# Changing a nanobody against an ArnR1-like protein

The target is an ArnR1-like winged helix-turn-helix domain-containing protein from Sulfolobaceae.

Target sequence: MTYGYNIFTVIKFSDNVYKLQLIYYSMQLERRKRGTMEIMFDILRNCEPKCGITRVIYGAGINYVVAQKYLDQLVKVGALNIKTENDRKIYEITEKGKLLRTHIEEFIKIRENLYSAKEKVSELLRTDSE

Starting nanobody, numbered sequentially along the chain: QVQLVESGGGLVQPGGSLRLSCAASGFAFFFFKMNWVRQPPGKGLEWVSGINGDGDDTTYADSVEGRFTIIRDNDKKMVYLQMTSLKTEDTAVYYCAREFDFGYPPNLEFMDVEGQGTQVTVSS

Co-folded model of the target and the binder:
């Protein structure tokens, strides 16, 4: 996968939803680039009750530049507090951050269940003797 | 309140250029993919282009690739669409849309279109 594609984003209206679903399922068998909400979730779940940037880099599987961008934005929206301990930046998850983490996780699970259910219905309605 | 305000449309001749702007406010802009979609006269919405939160991953519909460029400025919370080599087929109302980026391909059903759009008319 080159440049961490967000699932080969050739996007058209509903007439191409089937094609996009096939591309998505193919990518589930291979590594895919995470979306920004997934990266945010991975950071937040590695920051309870607190974290430094090293924990974020390894725990969320992102590089320093990406980690710094996300951490700065999470502080700005109030999902993390920042403070200095022994001349190092420490981030602490807020109540808003915990709610955000929980709702992102819920959304991911609902989405997965939606697509799983759709695939089961499609499989049961398949006919080989057309 | 979430707001997306499009501007920069107008009347141009075929082969001309325009730059559209979208001013975003009321949400954490960095965490959203941003898209341009358009509605030609008498037709439904058509996706045009998208850009991820970091701005390093851009995508285009086949009909505009090589002619249009999407740009975002996270400090100013702006999205732009630089259009060149305009054709009469590009005539439409253009909207910017935010997308919740969960790693899925963009789909209009997962995009929020909040603004009034900006009219682009390409006519000889």
């Amino acid at each position: 996968m080159t440049y961490g594609y967000n699932i080969f984003t050739v996007i058209k209206f509903s007439d191409n939803v089937y094609k996009l679903q096939l591309i998505y399922y193919s990518m589930q068998l291979e590594r895919r680039k995470r979306g920004t909400m997934e990266i945010m979730f991975d950071i937040l779940r590695n920051c309870e009750p607190k974290c430094g940037i090293t924990r974020v880099i390894y725990g969320a599987g992102i590089n320093y530049v990406v980690a710094q961008k996300y951490l700065d934005q999470l502080v700005k929206v109030g999902a993390l507090n920042i403070k200095t301990e022994n001349d190092r930046k420490i981030y602490e998850i807020t109540e808003k951050g915990k709610l955000l983490r929980t709702h992102i996780e819920e959304f991911i699970k609902i989405r997965e269940n939606l697509y799983s259910a759709k695939e089961k219905v499609s499989e049961l309605l398949r006919t080989d003797s057309e | 309140q979430v707001q997306l305000v499009e501007s920069g449309g107008g009347l141009v001749q075929p082969g001309g250029s325009l730059r559209l702007s979208c001013a975003a406010s009321g949400f954490a802009f960095f965490f959203f993919k941003m898209n341009w979609v358009r509605q030609p006269p008498g037709k439904g919405l058509e996706w045009v282009s998208g850009i991820n939160g970091d701005g390093d991953d851009t995508t285009y519909a086949d009909s505009v690739e090589g002619r249009f460029t999407i740009i975002r400025d996270n400090d100013k919370k702006m999205v732009y669409l630089q259009m060149t080599s305009l054709k009469t087929e590009d005539t439409a109302v253009y909207y910017c849309a935010r997308e919740f980026d969960f790693g899925y391909p963009p789909n209009l059903e997962f995009m929020d279109v909040e603004g009034q759009g900006t009219q682009v008319t390409v006519s000889s």

All structures and binding effects described here are computed predictions rather than measurements.

## G103Q

There is reason to expect that G103Q strengthens binding. Glycine only grazes the target, whereas glutamine rests against target loop residues R32 and K33 and forms a backbone hydrogen bond with target E38. The pose also shifts, so the gain may not be purely local. This mutant becomes the template, the best design so far and the basis for further changes.

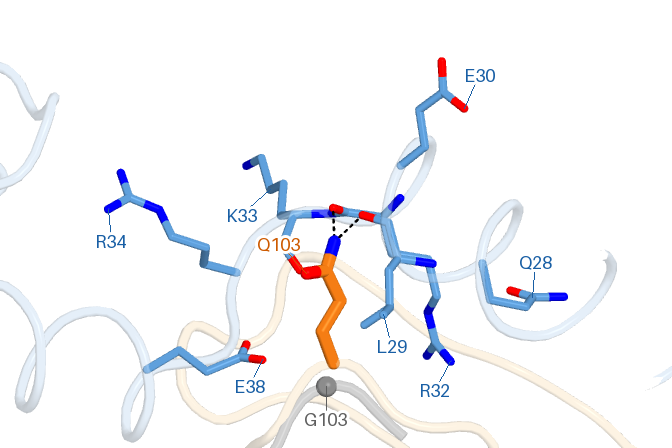
G103Q near target R32, K33 and E38, with the old side chain gray, the new one orange and target residues blue. Throughout, dashed lines are the polar contacts of just the one model drawn; the text follows the consensus of the predictions, so the two can differ.

## F31W+F100Q+F102L

When you put F31W+F100Q+F102L into the binder, predicted affinity falls. W31 and Q100 keep most of their predecessors' contacts, but L102 no longer reaches target I104 and I108. Shallower hydrophobic packing is a plausible cost, though the changes cannot be separated. The template stays.

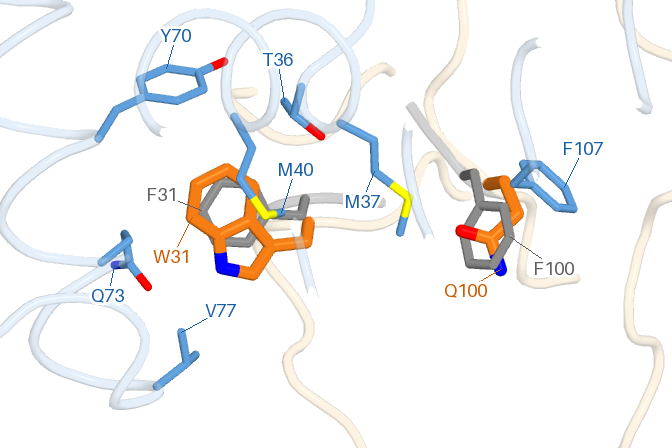
F31W and F100Q among target M37, M40, Y70 and F107.

## D101Y

Against the target, D101Y makes for a far worse predicted binder. The aspartate lies against target G35, pairs its backbone with those of target T36 and M37, and hydrogen-bonds to that threonine through its side chain. The mutant has no reliable pose, perhaps because an aromatic ring cannot fit so close to the target backbone.

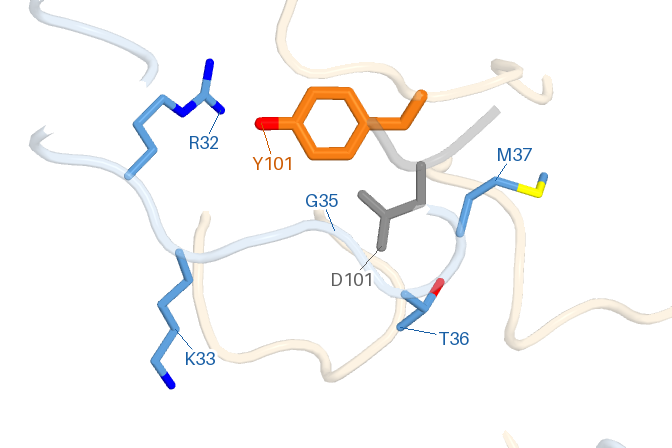
D101Y overlaid on the template's pose, beside target G35, T36 and M37.

## Q103D

The modelled affinity of Q103D, set against the template, comes out about even. Aspartate keeps the backbone hydrogen bond to target E38 and trades loop packing for a salt bridge to target R32. The exchange appears balanced, and Q103 stays.

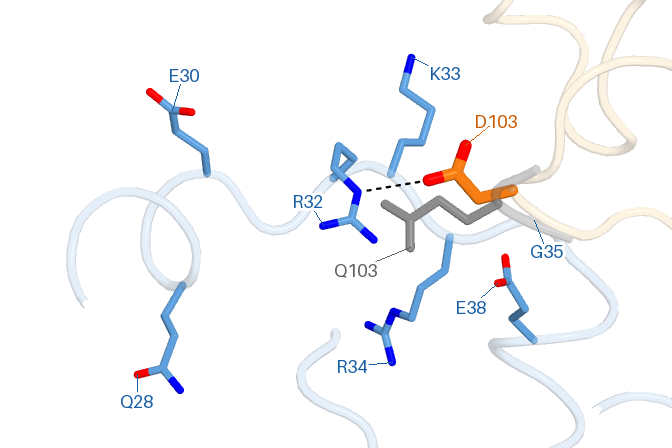
Q103D beside target R32, K33 and E38.

## D54S+D56G+Y104W

With D54S+D56G+Y104W, computed affinity stays about where it was. The binder loses the salt bridges from D54 to target K69 and from D56 to target K33. In a shifted pose, W104 keeps target R111 and adds target F107. Either the bridges are worth little or the packing compensates, and the template is unchanged.

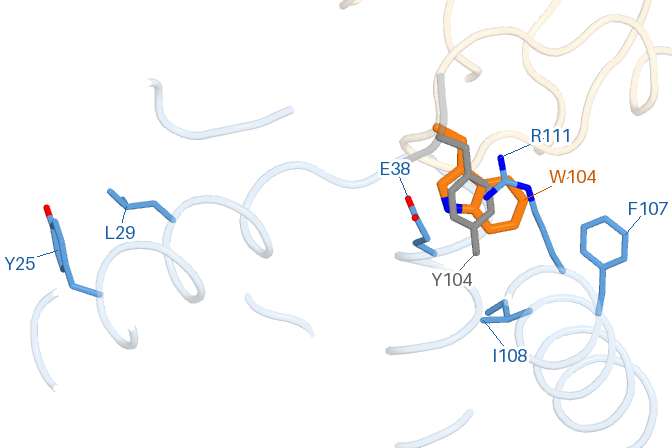
Y104W near target F107 and R111.

## F30Y+D101T+Y104I

Consider F30Y+D101T+Y104I, which is predicted to worsen binding greatly. In the template, F30 touches target T36, K69, Y70 and Q73, D101 holds the target backbone, and Y104 meets target R111. The mutant cannot be placed with confidence. Losing D101 is the natural suspect, but it is not isolated here.

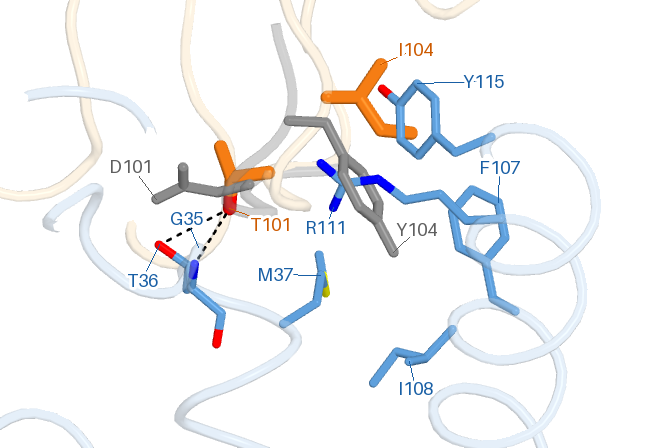
D101T and Y104I with target T36, M37 and R111.

## F30M

There is reason to expect that F30M makes binding neither stronger nor weaker. Methionine preserves the backbone hydrogen bond to target T36 and still covers target K69, Y70 and Q73. This helix face seems to accept a flexible hydrophobic chain as readily as a ring. F30 stays.

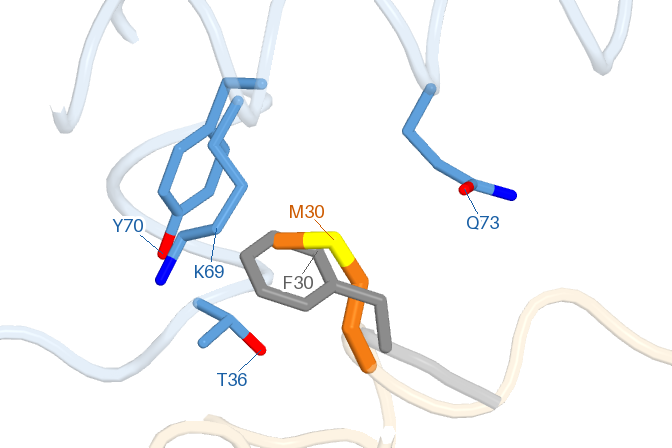
F30M against target T36, K69, Y70 and Q73.

## F31V

When you put F31V into the binder, modelled affinity falls. Valine retains target M37 and M40 but falls short of target Y70, Q73 and L74, while binder F30 loses its hold on target T36. The site appears to need enough bulk to span both helices, and F31 is kept.

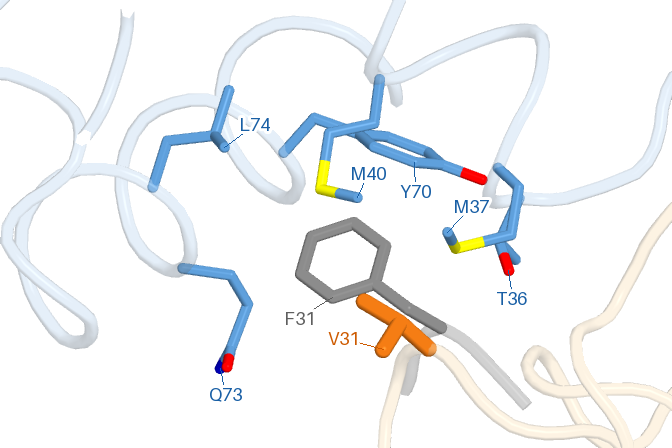
F31V among target M37, M40, Y70, Q73 and L74.

## D57E

D57E makes for an essentially unchanged binder in the prediction. Aspartate has no stable contact, and the longer glutamate only brushes target K33, probably too lightly to matter. The change is not kept.

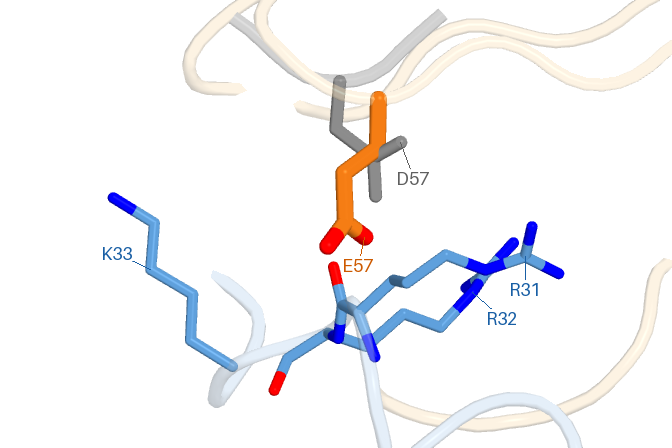
D57E near target R31, R32 and K33.

## F30N+F100I+F102K

The predicted affinity of F30N+F100I+F102K comes out far behind the template's, with no dependable pose. Binder F100 and F102 normally share target M37 and F107, and F102 also reaches target I104 and I108. A lysine charge in that greasy patch is probably costly, although losing the rings at binder positions 30 and 100 may contribute.

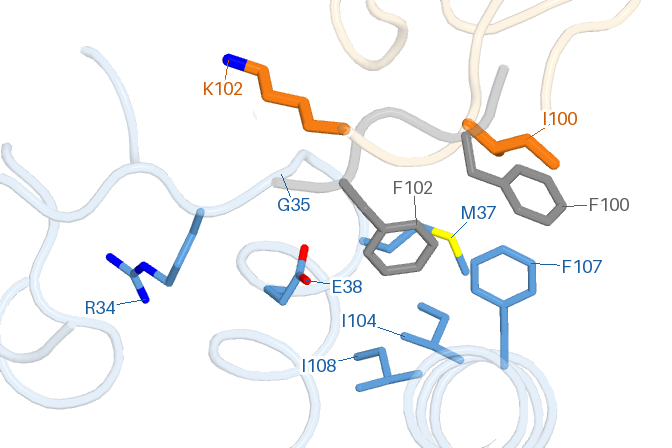
F102K and F100I with target M37, I104, F107 and I108.

## D56Y+D57S+T59Y

With D56Y+D57S+T59Y, expected affinity hardly moves. None of the new side chains settles on the target. The pose shifts, and the salt bridges to target K33 and K69 disappear, again suggesting that they contribute little. The template stands.

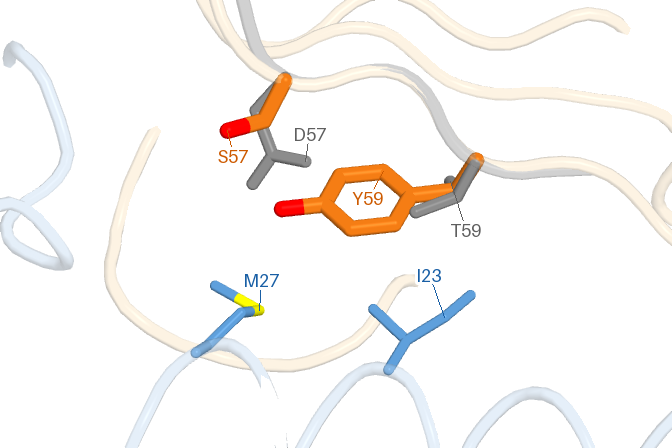
T59Y and D57S with target I23 and M27, the old binder overlaid on the new pose.

## D56E+D101Y+Y104V

Consider D56E+D101Y+Y104V, which sharply worsens predicted binding. It replaces the residues meeting target K33, the stretch around target T36, and target R111, and no trustworthy pose emerges. D101Y does comparable damage alone, so we learn little about its companions.

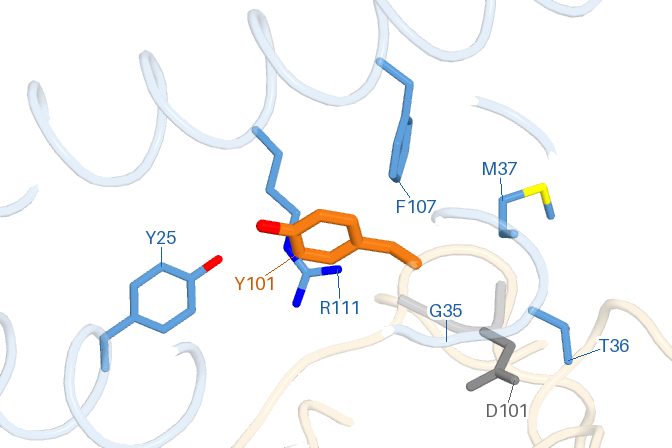
D101Y superposed on the template's pose, near target G35, T36 and M37.

## D57W

There is reason to expect that D57W leaves binding much as it is. Tryptophan leans on target K33, where aspartate has no lasting contact. An added touch on a flexible lysine apparently buys little, and D57 stays.

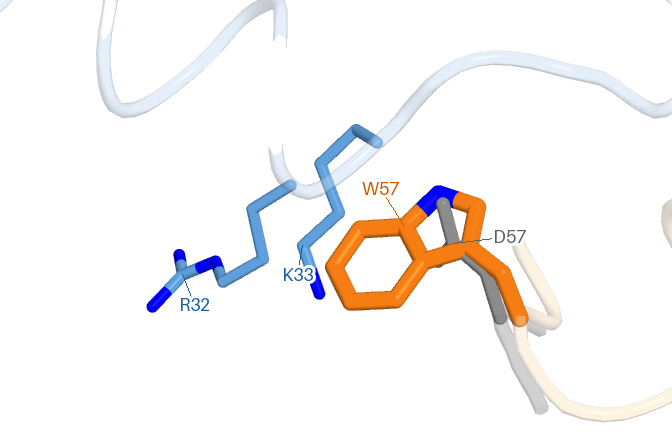
D57W beside target R32 and K33.

## N107D

When you put N107D into the binder, predicted affinity rises. Asparagine has no steady partner, but aspartate hydrogen-bonds to target Y115, and binder F110 comes to rest on target L114. That target helix also carries R111 and K118, so a negative charge plausibly suits it. This mutant becomes the template.

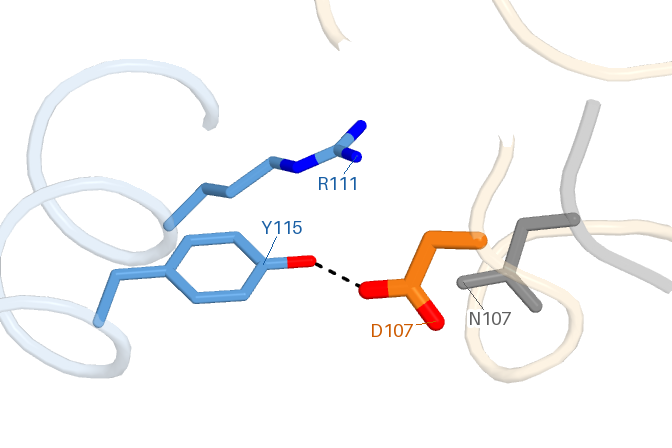
N107D near target R111 and Y115.

## N52Y+D101L+P105L

N52Y+D101L+P105L makes for a far worse binder in the model, without a convincing pose. N52 and P105 only skim target K33 and R111 respectively, while D101 is closely engaged with target T36. Leucine cannot supply side-chain hydrogen bonds, a likely problem, though removing the proline could also reshape the binder's loop.

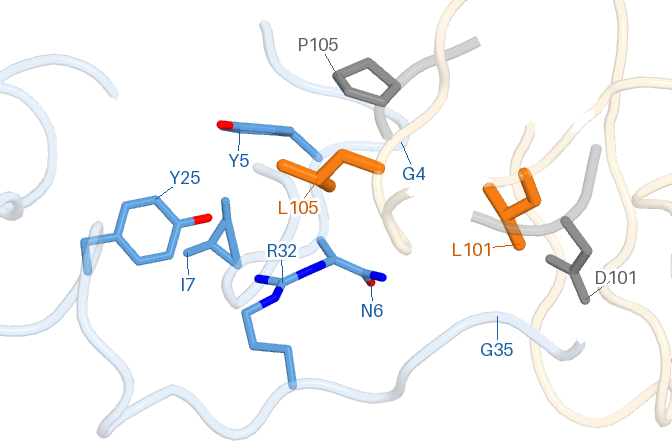
D101L and P105L overlaid on the template's pose, with target Y5, Y25, R32 and G35.

## G53S+D54F+P106S

The computed affinity of G53S+D54F+P106S comes out ahead of the template's. D54's salt bridges to target K33 and K69 and hydrogen bond to target Y70 give way to F54 packing against target V66, K69 and Y70. S53 only grazes target T36, and S106 has no steady contact. Elsewhere, binder F102 gains target R111 and binder Q103 gains target R34. The new ring is the likeliest contributor, but no mutant isolates it. All three changes enter the template.

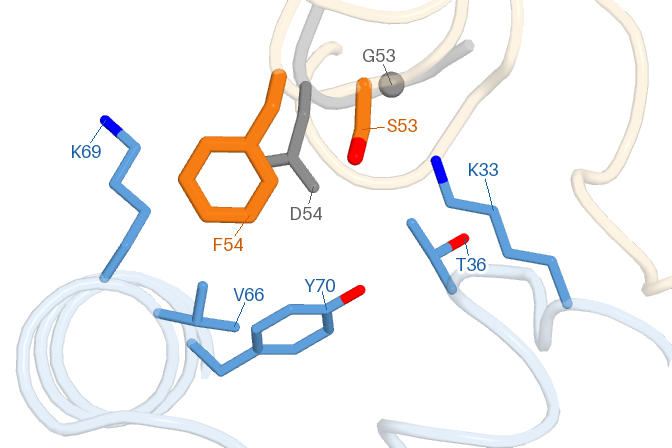
D54F and G53S near target T36, V66, K69 and Y70.

## Q103G

With Q103G, predicted affinity stays about where it was. Glycine gives up packing on target R34 and E38 and the hydrogen bond to the latter. Meanwhile, binder S53 and D101 gain hydrogen bonds to target T36, and binder D75 forms a salt bridge with target K69. These may compensate, suggesting that glutamine's earlier advantage depends on its surroundings. Q103 stays.

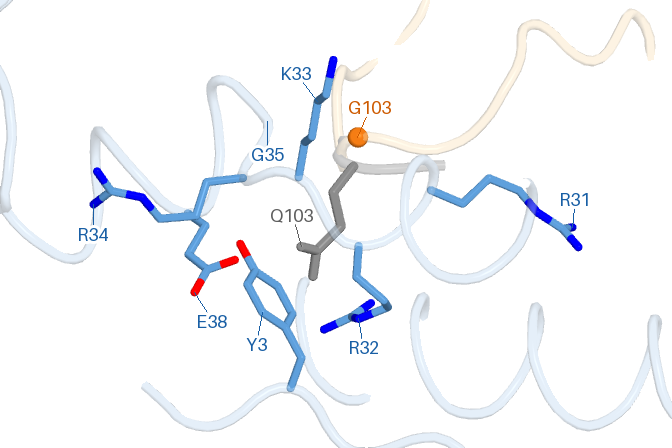
Q103G beside target K33, R34, G35 and E38.

## G53S+D54F+G103Q+P106S+N107D

The best design overall carries these five changes. It is predicted to bind far better than the starting nanobody, with moderate confidence in the modelled interface.

Final sequence: QVQLVESGGGLVQPGGSLRLSCAASGFAFFFFKMNWVRQPPGKGLEWVSGINSFGDDTTYADSVEGRFTIIRDNDKKMVYLQMTSLKTEDTAVYYCAREFDFQYPSDLEFMDVEGQGTQVTVSS

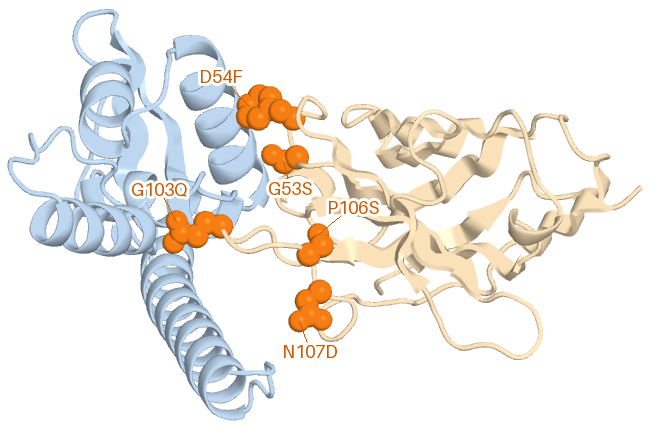
The final complex, with the target pale blue, the binder pale orange and the changed side chains as orange spheres.

## What this target wants

The predictions favor keeping binder D101 tucked against target G35, T36 and M37. Every mutant replacing it fares far worse, although only tyrosine is tested alone.

Around that anchor, they favor large hydrophobic side chains. Binder F31 spans target M40, Y70 and L74, where valine seems too short, while binder position 30 accepts phenylalanine or methionine. Binder F100 and F102 cover the patch around target M37 and F107, and binder F54 extends the packing to target V66, though evidence for these three comes from combined changes. Shrinking the side chains at 100 and 102, or making them polar, looks unwise.

At the edge, aspartate is favored at binder position 107, which first meets target Y115 and in the final model forms a salt bridge with target K118. Binder position 103 is more forgiving: glutamine helps initially, aspartate matches it, and glycine does too in the final background. Changes at binder positions 56, 57 and 59 bring no predicted gain, so an extra peripheral contact should not be assumed to mean tighter binding.